# Designing a Binder for an Exposed Strand of a TOBE Domain

The target is a TOBE domain-containing protein from Nocardioides sp., and the binder is a 93-residue miniprotein. The site poses a mixed chemical problem. Target residues Val4 to Ser8 form a strand whose backbone can pair with a binder strand. Around it lie greasy side chains (Met7, Leu12, Val15, Phe29, Phe33), charged ones (Arg3, Glu11) and a loop at Ala9 and Gly10 that offers mostly backbone. A binder must satisfy all three.

All structures and outcomes here are computed by a structure prediction model; no experiment has checked them.

Target sequence: GDRVAVMSAGELQQVATPLELYRRPANLFVAGFIGSPQMNLIEAKPVGGQATIGDYQVPADATALGRASGTVTVGVRPEAWRLAGPAEGGLPVRVTVVEELGSDSYVYGTCDVEGTPSTIIVRVSAKDQVGKGETIHVTTDASEVHVFDTTSGLRLSE

Starting binder sequence: MSVIVRFELEGDSFEVSSDLLRRVADRFPDFRDNFRVASSERVGDRQVAALIWYDEDGNLRVALRYDDPNGAPREIEVDRALDDADVTVRLPD

Here is the predicted structure of the unmutated complex.
Amino acid sequence: GDRVAVMSAGELQQVATPLELYRRPANLFVAGFIGSPQMNLIEAKPVGGQATIGDYQVPADATALGRASGTVTVGVRPEAWRLAGPAEGGLPVRVTVVEELGSDSYVYGTCDVEGTPSTIIVRVSAKDQVGKGETIHVTTDASEVHVFDTTSGLRLSE
Amino acid sequence: MSVIVRFELEGDSFEVSSDLLRRVADRFPDFRDNFRVASSERVGDRQVAALIWYDEDGNLRVALRYDDPNGAPREIEVDRALDDADVTVRLPD
């Protein structure tokens, strides 16, 4: 298949098939570049073998978190989020824009990262009827969470 | 001869060169012509990326990905001949 060499400032970042770049970006730069819309990249603190965003415990690989030199950046693709039930918890997202695409919609919103809003993009079914101005809660699975070292930018997760 | 495509966005500019294709081909000779190069950098307050490749007919192709002012992703492919040494593409605001 086709291979793509991802370059930044004249320096090679990763060379792989589009599927490999999509599934296993080697660093934050590639992660933010590959995919449309882009992967959500949200800073989190690794505490006690867990990563947190506000009160939300990100289901991330503890071994990967243990490799971090400091803060981590968790990556979750828009389609890897799912709406959480009321008792399930989840990451609160204030919806600012909903882009209808037919059977699916992209929800653009913000989540709180230590008092600072961070942009988040979530793909939902059109049946979910998510509206502008609404606060939804989203969660994901550990297999869908990419972990990067925030300082080096390098991938830590398998 | 290399081709340089310059994208102009709100008074800033970003370039991509066909030399990137040669550099990758030299470094990974097993790829031959079956690859693309994605080059990205910060332009003003935005991250932009250019994709450059030769199509099946050997024609140079270039596409640009960037976020519009509202943060939504946009992609445009340059649909003019890339046979000049310098090509300038002006993007809408």

In the starting design, the binder's strand 3 (Arg36, Ala38, Ser40) pairs with the target strand, while Phe28, Phe31 and Phe35 cover Arg3, Leu12 and Val15. This is the first current lead.

## Trial 1: positions 28 and 36

Problem: Two mutations are made together, phenylalanine 28 to isoleucine and arginine 36 to serine. Phe28 lies against the target's Leu12 and Val15; Arg36 pairs through its backbone with Arg3 and Ala5. How does the pair fare?

Solution: It ranks worse, so the current lead stays. Neither new residue is placed reliably. Losing an aromatic ring from a greasy patch may contribute, but the two mutations are not separated.

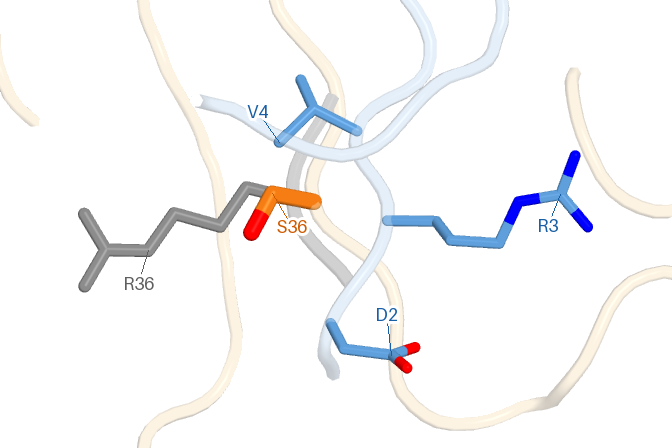
Arginine 36 to serine, near the target's Asp2, Arg3 and Val4; old side chain gray, new one orange, target residues blue. Dashes in these pictures mark polar contacts in a single prediction; the description keeps to bonds found in a majority of the models.

## Trial 2: position 20

Problem: Leu20, on binder helix 1, only grazes the target's Met7. What happens with leucine 20 to aspartate?

Solution: The variant is predicted to bind more weakly, and the current lead is kept. The model gives Asp20 no dependable position. A likely reason is that a negative charge suits greasy Met7 poorly.

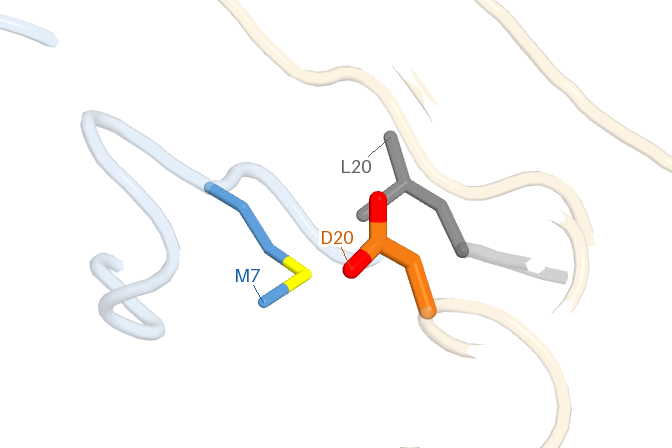
Leucine 20 to aspartate, beside the target's Met7.

## Trial 3: positions 34 and 49

Problem: Asn34, in a binder loop, makes only fleeting contact with the target's Gly1, Asp2 and Arg3. Ala49, on strand 4, sits against Phe33. Do asparagine 34 to aspartate and alanine 49 to isoleucine help together?

Solution: Predicted affinity rises, and both mutations carry forward into a new current lead. The Asp34 side chain now hydrogen-bonds to the backbone of Gly1, and Ile49 keeps the Phe33 contact. Aspartate's negative charge may also suit a site near Arg3, though the gain cannot be divided between the two.

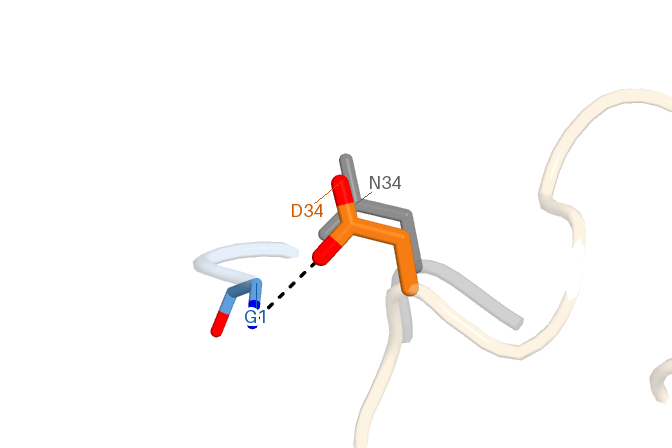
Asparagine 34 to aspartate, near the target's Gly1, with the old binder laid onto the new pose.

## Trial 4: positions 20 and 39

Problem: Leucine 20 to aspartate returns, now with serine 39 to asparagine. Both old residues touch Met7 only lightly. Does the new partner change the picture?

Solution: This pair ranks worse than the current lead, which remains. Asp20 rests against Met7, Asn39 still grazes it, and Asp34 loses its hydrogen bond to Gly1. Trial 2 makes the charge at position 20 a plausible cause; asparagine 39 remains unjudged.

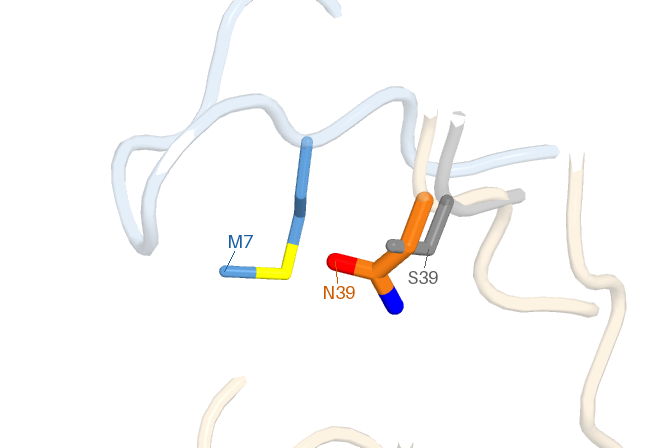
Serine 39 to asparagine, near the target's Met7.

## Trial 5: positions 20 and 27

Problem: Helix 1 receives two aromatic residues, through leucine 20 to phenylalanine and arginine 27 to tryptophan. Leu20 brushes Met7 and Arg27 brushes Leu12. Can larger rings fill this space?

Solution: The double mutant is predicted to bind far more weakly, so the current lead stands. Neither ring is placed with confidence. Their size may be the difficulty, but the contacts cannot show which one matters.

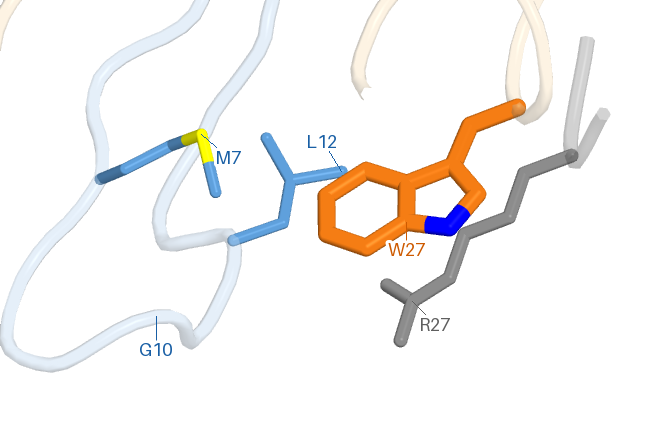
Arginine 27 to tryptophan, near the target's Met7, Gly10 and Leu12.

## Trial 6: position 23

Problem: Arg23, on helix 1, has no lasting target contact. What does arginine 23 to lysine do?

Solution: It is expected to enhance affinity, and Lys23 joins the current lead. The lysine side chain hydrogen-bonds to the backbone of Gly10. Both residues are positively charged, so charge alone does not explain the gain; the different size and shape of lysine may.

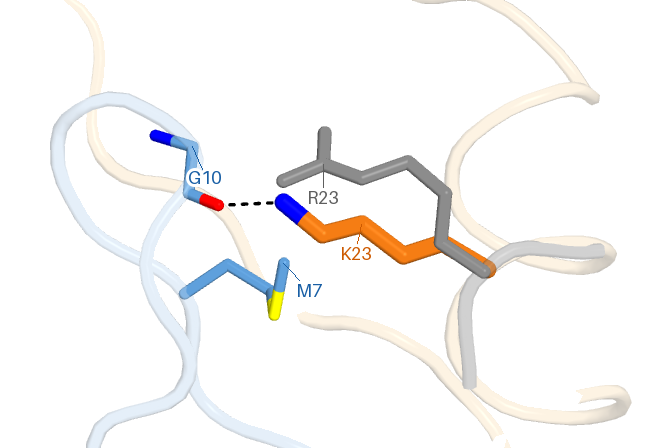
Arginine 23 to lysine, near the target's Met7 and Gly10.

## Trial 7: positions 49 and 65

Problem: Ile49 lies against Phe33, while Arg65, on strand 5, has no steady contact in the current lead. How do isoleucine 49 to valine and arginine 65 to tyrosine perform together?

Solution: Predicted affinity falls sharply, and neither mutation is kept. Both new residues lack a reliable placement. Valine is only slightly smaller than isoleucine, so tyrosine may be the greater disturbance, but this trial cannot prove it.

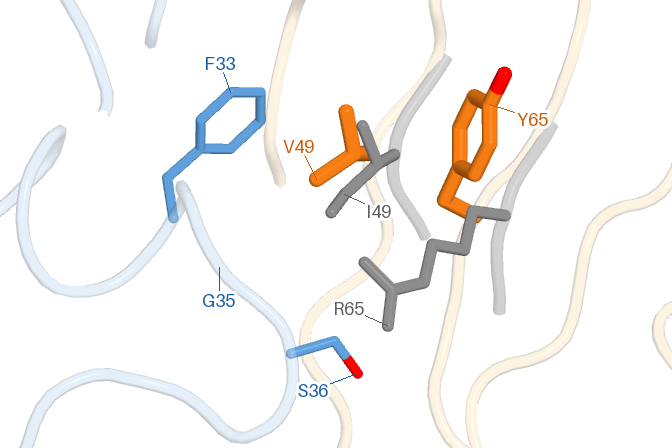
Isoleucine 49 to valine and arginine 65 to tyrosine, near the target's Phe33, Gly35 and Ser36.

## Trial 8: positions 37 and 65

Problem: Val37, on strand 3, nestles against Met7; Arg65 again has no steady partner. Do valine 37 to tryptophan and arginine 65 to asparagine improve the fit?

Solution: The variant ranks far worse, leaving the current lead unchanged. The model settles on no clear position for either residue. Tryptophan may be too large where valine fits, though the asparagine could share the blame.

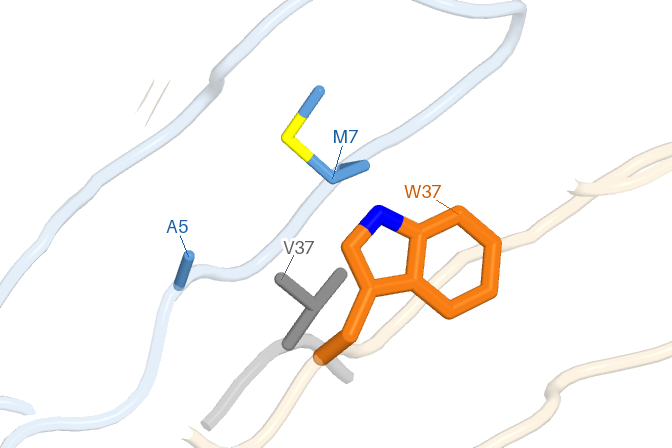
Valine 37 to tryptophan, near the target's Ala5 and Met7.

## Trial 9: positions 28 and 35

Problem: Phe28 covers Leu12 and Val15, and Phe35 covers Arg3. What follows from phenylalanine 28 to tyrosine with phenylalanine 35 to leucine?

Solution: Together they are predicted to weaken binding greatly, and the current lead holds. Neither replacement has a trustworthy pose. One possible reason is that tyrosine brings a polar hydroxyl to a greasy patch.

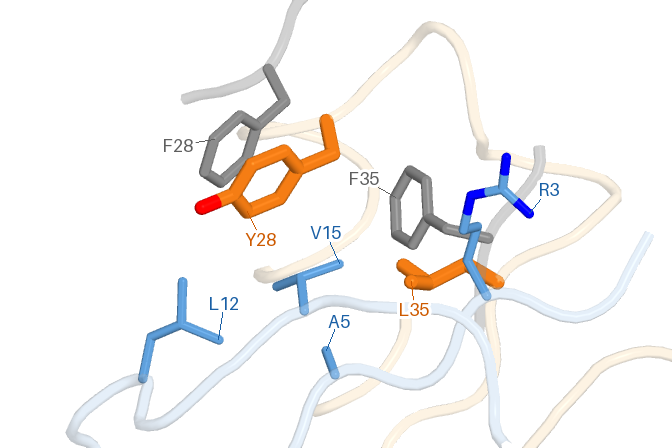
Phenylalanine 28 to tyrosine and phenylalanine 35 to leucine, near the target's Arg3, Ala5, Leu12 and Val15.

## Trial 10: positions 31 and 35

Problem: Phenylalanine 35 to leucine is now joined by phenylalanine 31 to tyrosine. Phe31 touches Arg3 and Val15; Phe35 touches Arg3. Can the loop tolerate this pair?

Solution: It ranks worse, and the current lead is retained. Tyr31 and Leu35 keep the old contacts, and Asp34 gains a backbone pairing with Arg3. However, Lys23 loses its hydrogen bond to Gly10, Val24 its contact with Ala5, and Val37 its contact with Met7. These losses elsewhere are the likelier explanation.

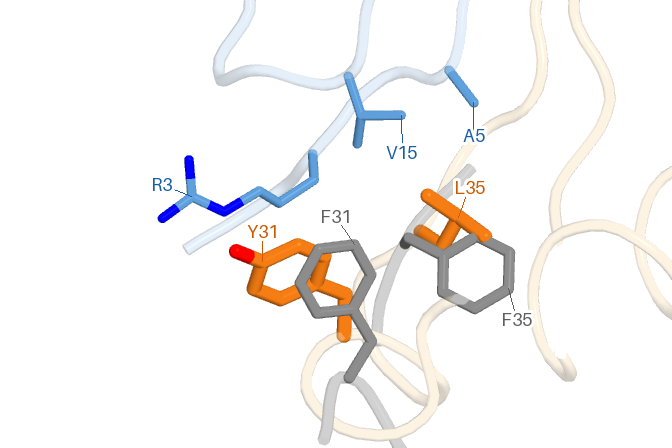
Phenylalanine 31 to tyrosine and phenylalanine 35 to leucine, near the target's Arg3, Ala5 and Val15.

## Trial 11: positions 31 and 65

Problem: Phenylalanine 31 to tyrosine is tried with arginine 65 to tyrosine. Phe31 rests on Arg3 and Val15, and Arg65 has no steady contact. What does this combination do?

Solution: It is predicted to bind far more weakly, so the current lead remains. Neither tyrosine is placed confidently, and the contacts do not explain why. Changes at position 65 have now accompanied three large drops, but never alone.

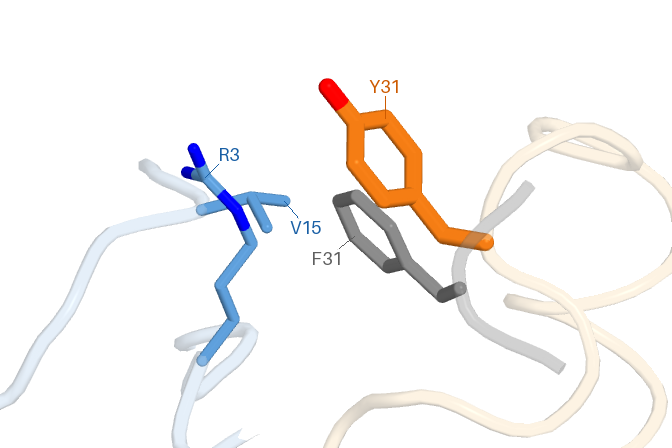
Phenylalanine 31 to tyrosine, near the target's Arg3 and Val15.

## Trial 12: positions 39 and 42

Problem: Ser39 grazes Met7 and Phe33; Arg42, also on strand 3, reaches nothing steadily. How do serine 39 to asparagine and arginine 42 to glutamine fare?

Solution: The pair ranks better, and both mutations enter the current lead. The Asn39 side chain hydrogen-bonds to the backbone of Ala9 and Gly10 and rests against Met7. Leu20 also settles on Met7, while Ser40 pairs with Ala9 and Glu41 touches it. Asparagine's polar side chain probably suits the exposed loop backbone. Gln42 touches nothing steadily, though its share is untested.

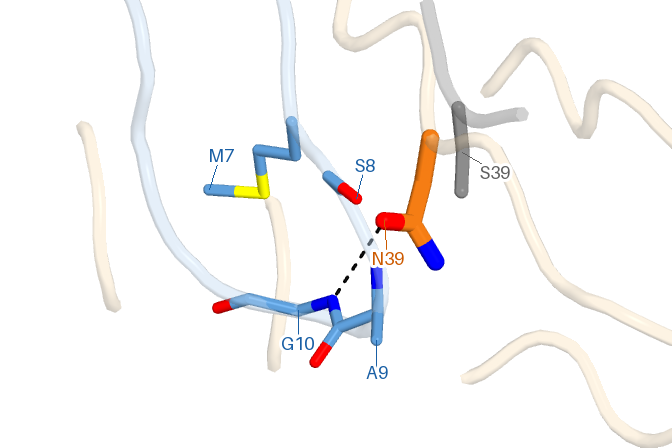
Serine 39 to asparagine, near the target's Met7, Ser8, Ala9 and Gly10.

## Trial 13: position 47

Problem: Gln47, on strand 4, has no steady target contact. Does glutamine 47 to arginine add anything?

Solution: Predicted affinity is about the same, and the mutation is not carried forward. Arg47 merely skims Phe29, which fits the lack of any clear change.

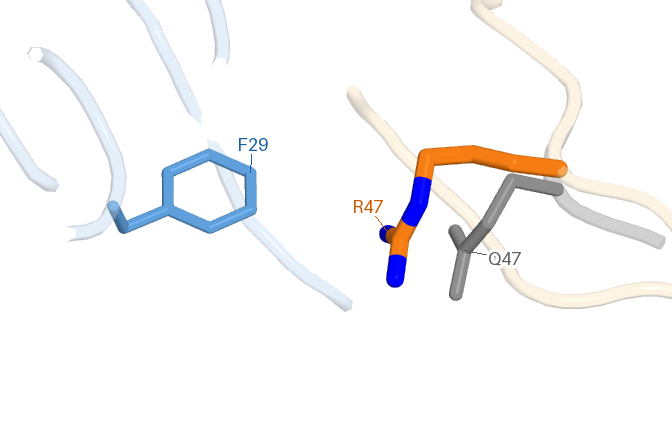
Glutamine 47 to arginine, near the target's Phe29.

## Trial 14: positions 20 and 40

Problem: Leu20 now sits firmly against Met7. Ser40 pairs with Met7 and Ala9 through its backbone and touches Phe29. What do leucine 20 to aspartate and serine 40 to tryptophan do together?

Solution: They are expected to reduce affinity greatly, and the current lead stays. Trp40 moves onto Phe33 but loses the strand pairing, and Asp20 scarcely meets Met7. Lys23 loses its bond to Gly10, and Asn39 its contact with Met7 and its bond to Ala9. Tryptophan's bulk may disrupt the strand, but Asp20 clouds the verdict.

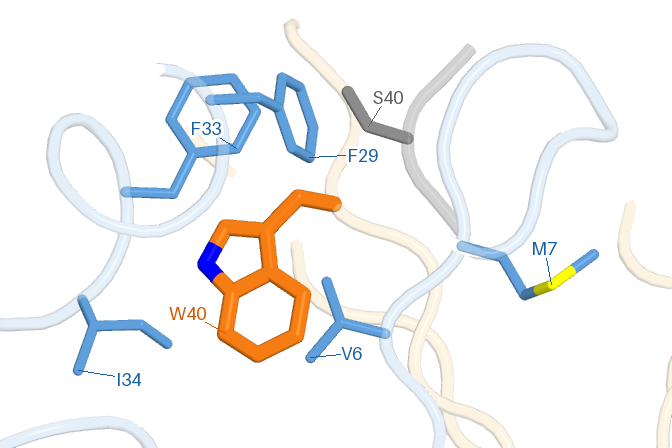
Serine 40 to tryptophan, near the target's Val6, Met7, Phe29, Phe33 and Ile34.

## Trial 15: positions 20 and 35

Problem: Leu20 lies on Met7 and Phe35 on Arg3. Can leucine 20 to lysine and phenylalanine 35 to methionine replace them?

Solution: The variant ranks far worse, and the current lead is unchanged. Neither residue has a dependable pose. A positive charge beside Met7 is a plausible problem, but methionine 35 may also contribute.

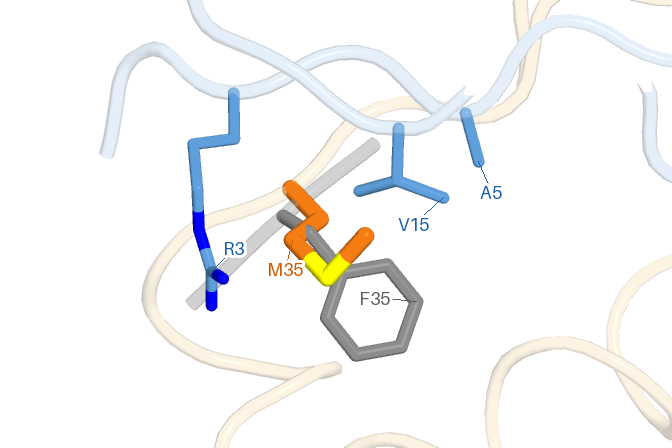
Phenylalanine 35 to methionine, near the target's Arg3, Ala5 and Val15.

## Trial 16: position 39

Problem: Asn39 touches Met7 and hydrogen-bonds to the backbone of Ala9 and Gly10. Can another polar residue do this job, through asparagine 39 to histidine?

Solution: Predicted affinity falls by a large margin, so Asn39 stays in the current lead. His39 only skims Met7 and Ala9, without the hydrogen bonds. Ser40 stops pairing with Ala9, and Glu41 leaves it too. The larger histidine ring probably fits less well.

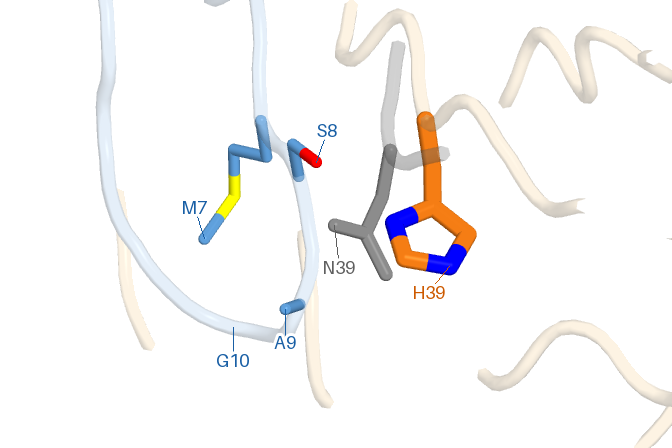
Asparagine 39 to histidine, near the target's Met7, Ser8, Ala9 and Gly10.

## Trial 17: positions 34 and 37

Problem: Asp34 bonds to the backbone of Gly1 through its side chain and to Arg3 through its own backbone. Val37 covers Met7. What do aspartate 34 to serine and valine 37 to glutamate do?

Solution: Binding is predicted to weaken greatly, and the current lead is kept. Neither new residue is confidently placed. Glutamate's charge may suit Met7 poorly, but the loss of Asp34 could matter as much.

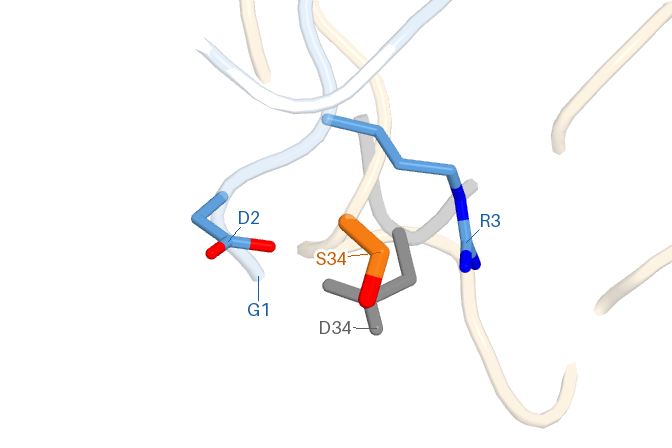
Aspartate 34 to serine, near the target's Gly1, Asp2 and Arg3, with the variant laid onto the earlier design's pose.

## Trial 18: position 20

Problem: Leucine 20 to aspartate is tested alone in the current lead, where Leu20 rests on Met7. Does the improved surrounding interface absorb the change?

Solution: No; it ranks far worse, and Leu20 stays. Asp20 still reaches Met7, but Lys23 loses its hydrogen bond to Gly10, and Asn39 loses those to Ala9 and Gly10. A charge beside Met7 again seems the likely fault.

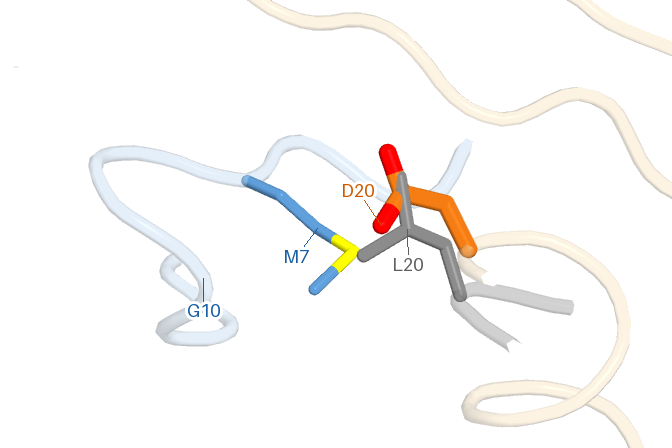
Leucine 20 to aspartate, near the target's Met7 and Gly10.

## The best design

The overall best is the lead established in trial 12. It carries lysine 23, aspartate 34, asparagine 39, glutamine 42 and isoleucine 49, and it is predicted to bind far more tightly than the starting design. Lys23 also forms a salt bridge with the target's Glu11.

Final binder sequence: MSVIVRFELEGDSFEVSSDLLRKVADRFPDFRDDFRVANSEQVGDRQVIALIWYDEDGNLRVALRYDDPNGAPREIEVDRALDDADVTVRLPD

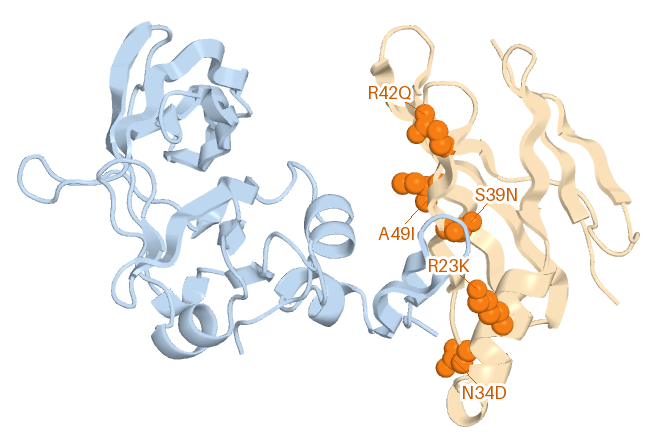
The whole final complex, with the target pale blue, the binder pale orange, and the side chains that differ from the start as orange spheres.

## What this target wants from a binder

The predictions favor a strand that pairs with target residues Arg3 to Ala9 through binder positions 36, 38 and 40, with side chains fitted around it. Position 20 wants a greasy residue against Met7: aspartate loses every time, twice on its own, while phenylalanine and lysine fail only in company. Valine is the best choice seen at 37, where tryptophan and glutamate both accompany large drops.

At the Ala9 and Gly10 loop, side chains that can hydrogen-bond to backbone look valuable. Lysine at 23 is supported by a trial of its own. Asparagine at 39 arrives with a partner, but its exchange for histidine alone is costly. Aspartate at 34 suits the Gly1 end, and isoleucine at 49 suits Phe33, though their gains are shared.

Phenylalanine at 28, 31 and 35 is best kept, because every tested combination that replaces one ranks worse, although none isolates a single ring. The same caution covers arginine 65 and a bulky residue at 40. Position 47 appears indifferent to the one change tried. Above all, the predictions warn against charge beside Met7, and against judging a mutation by its own contacts alone, since losses often appear elsewhere.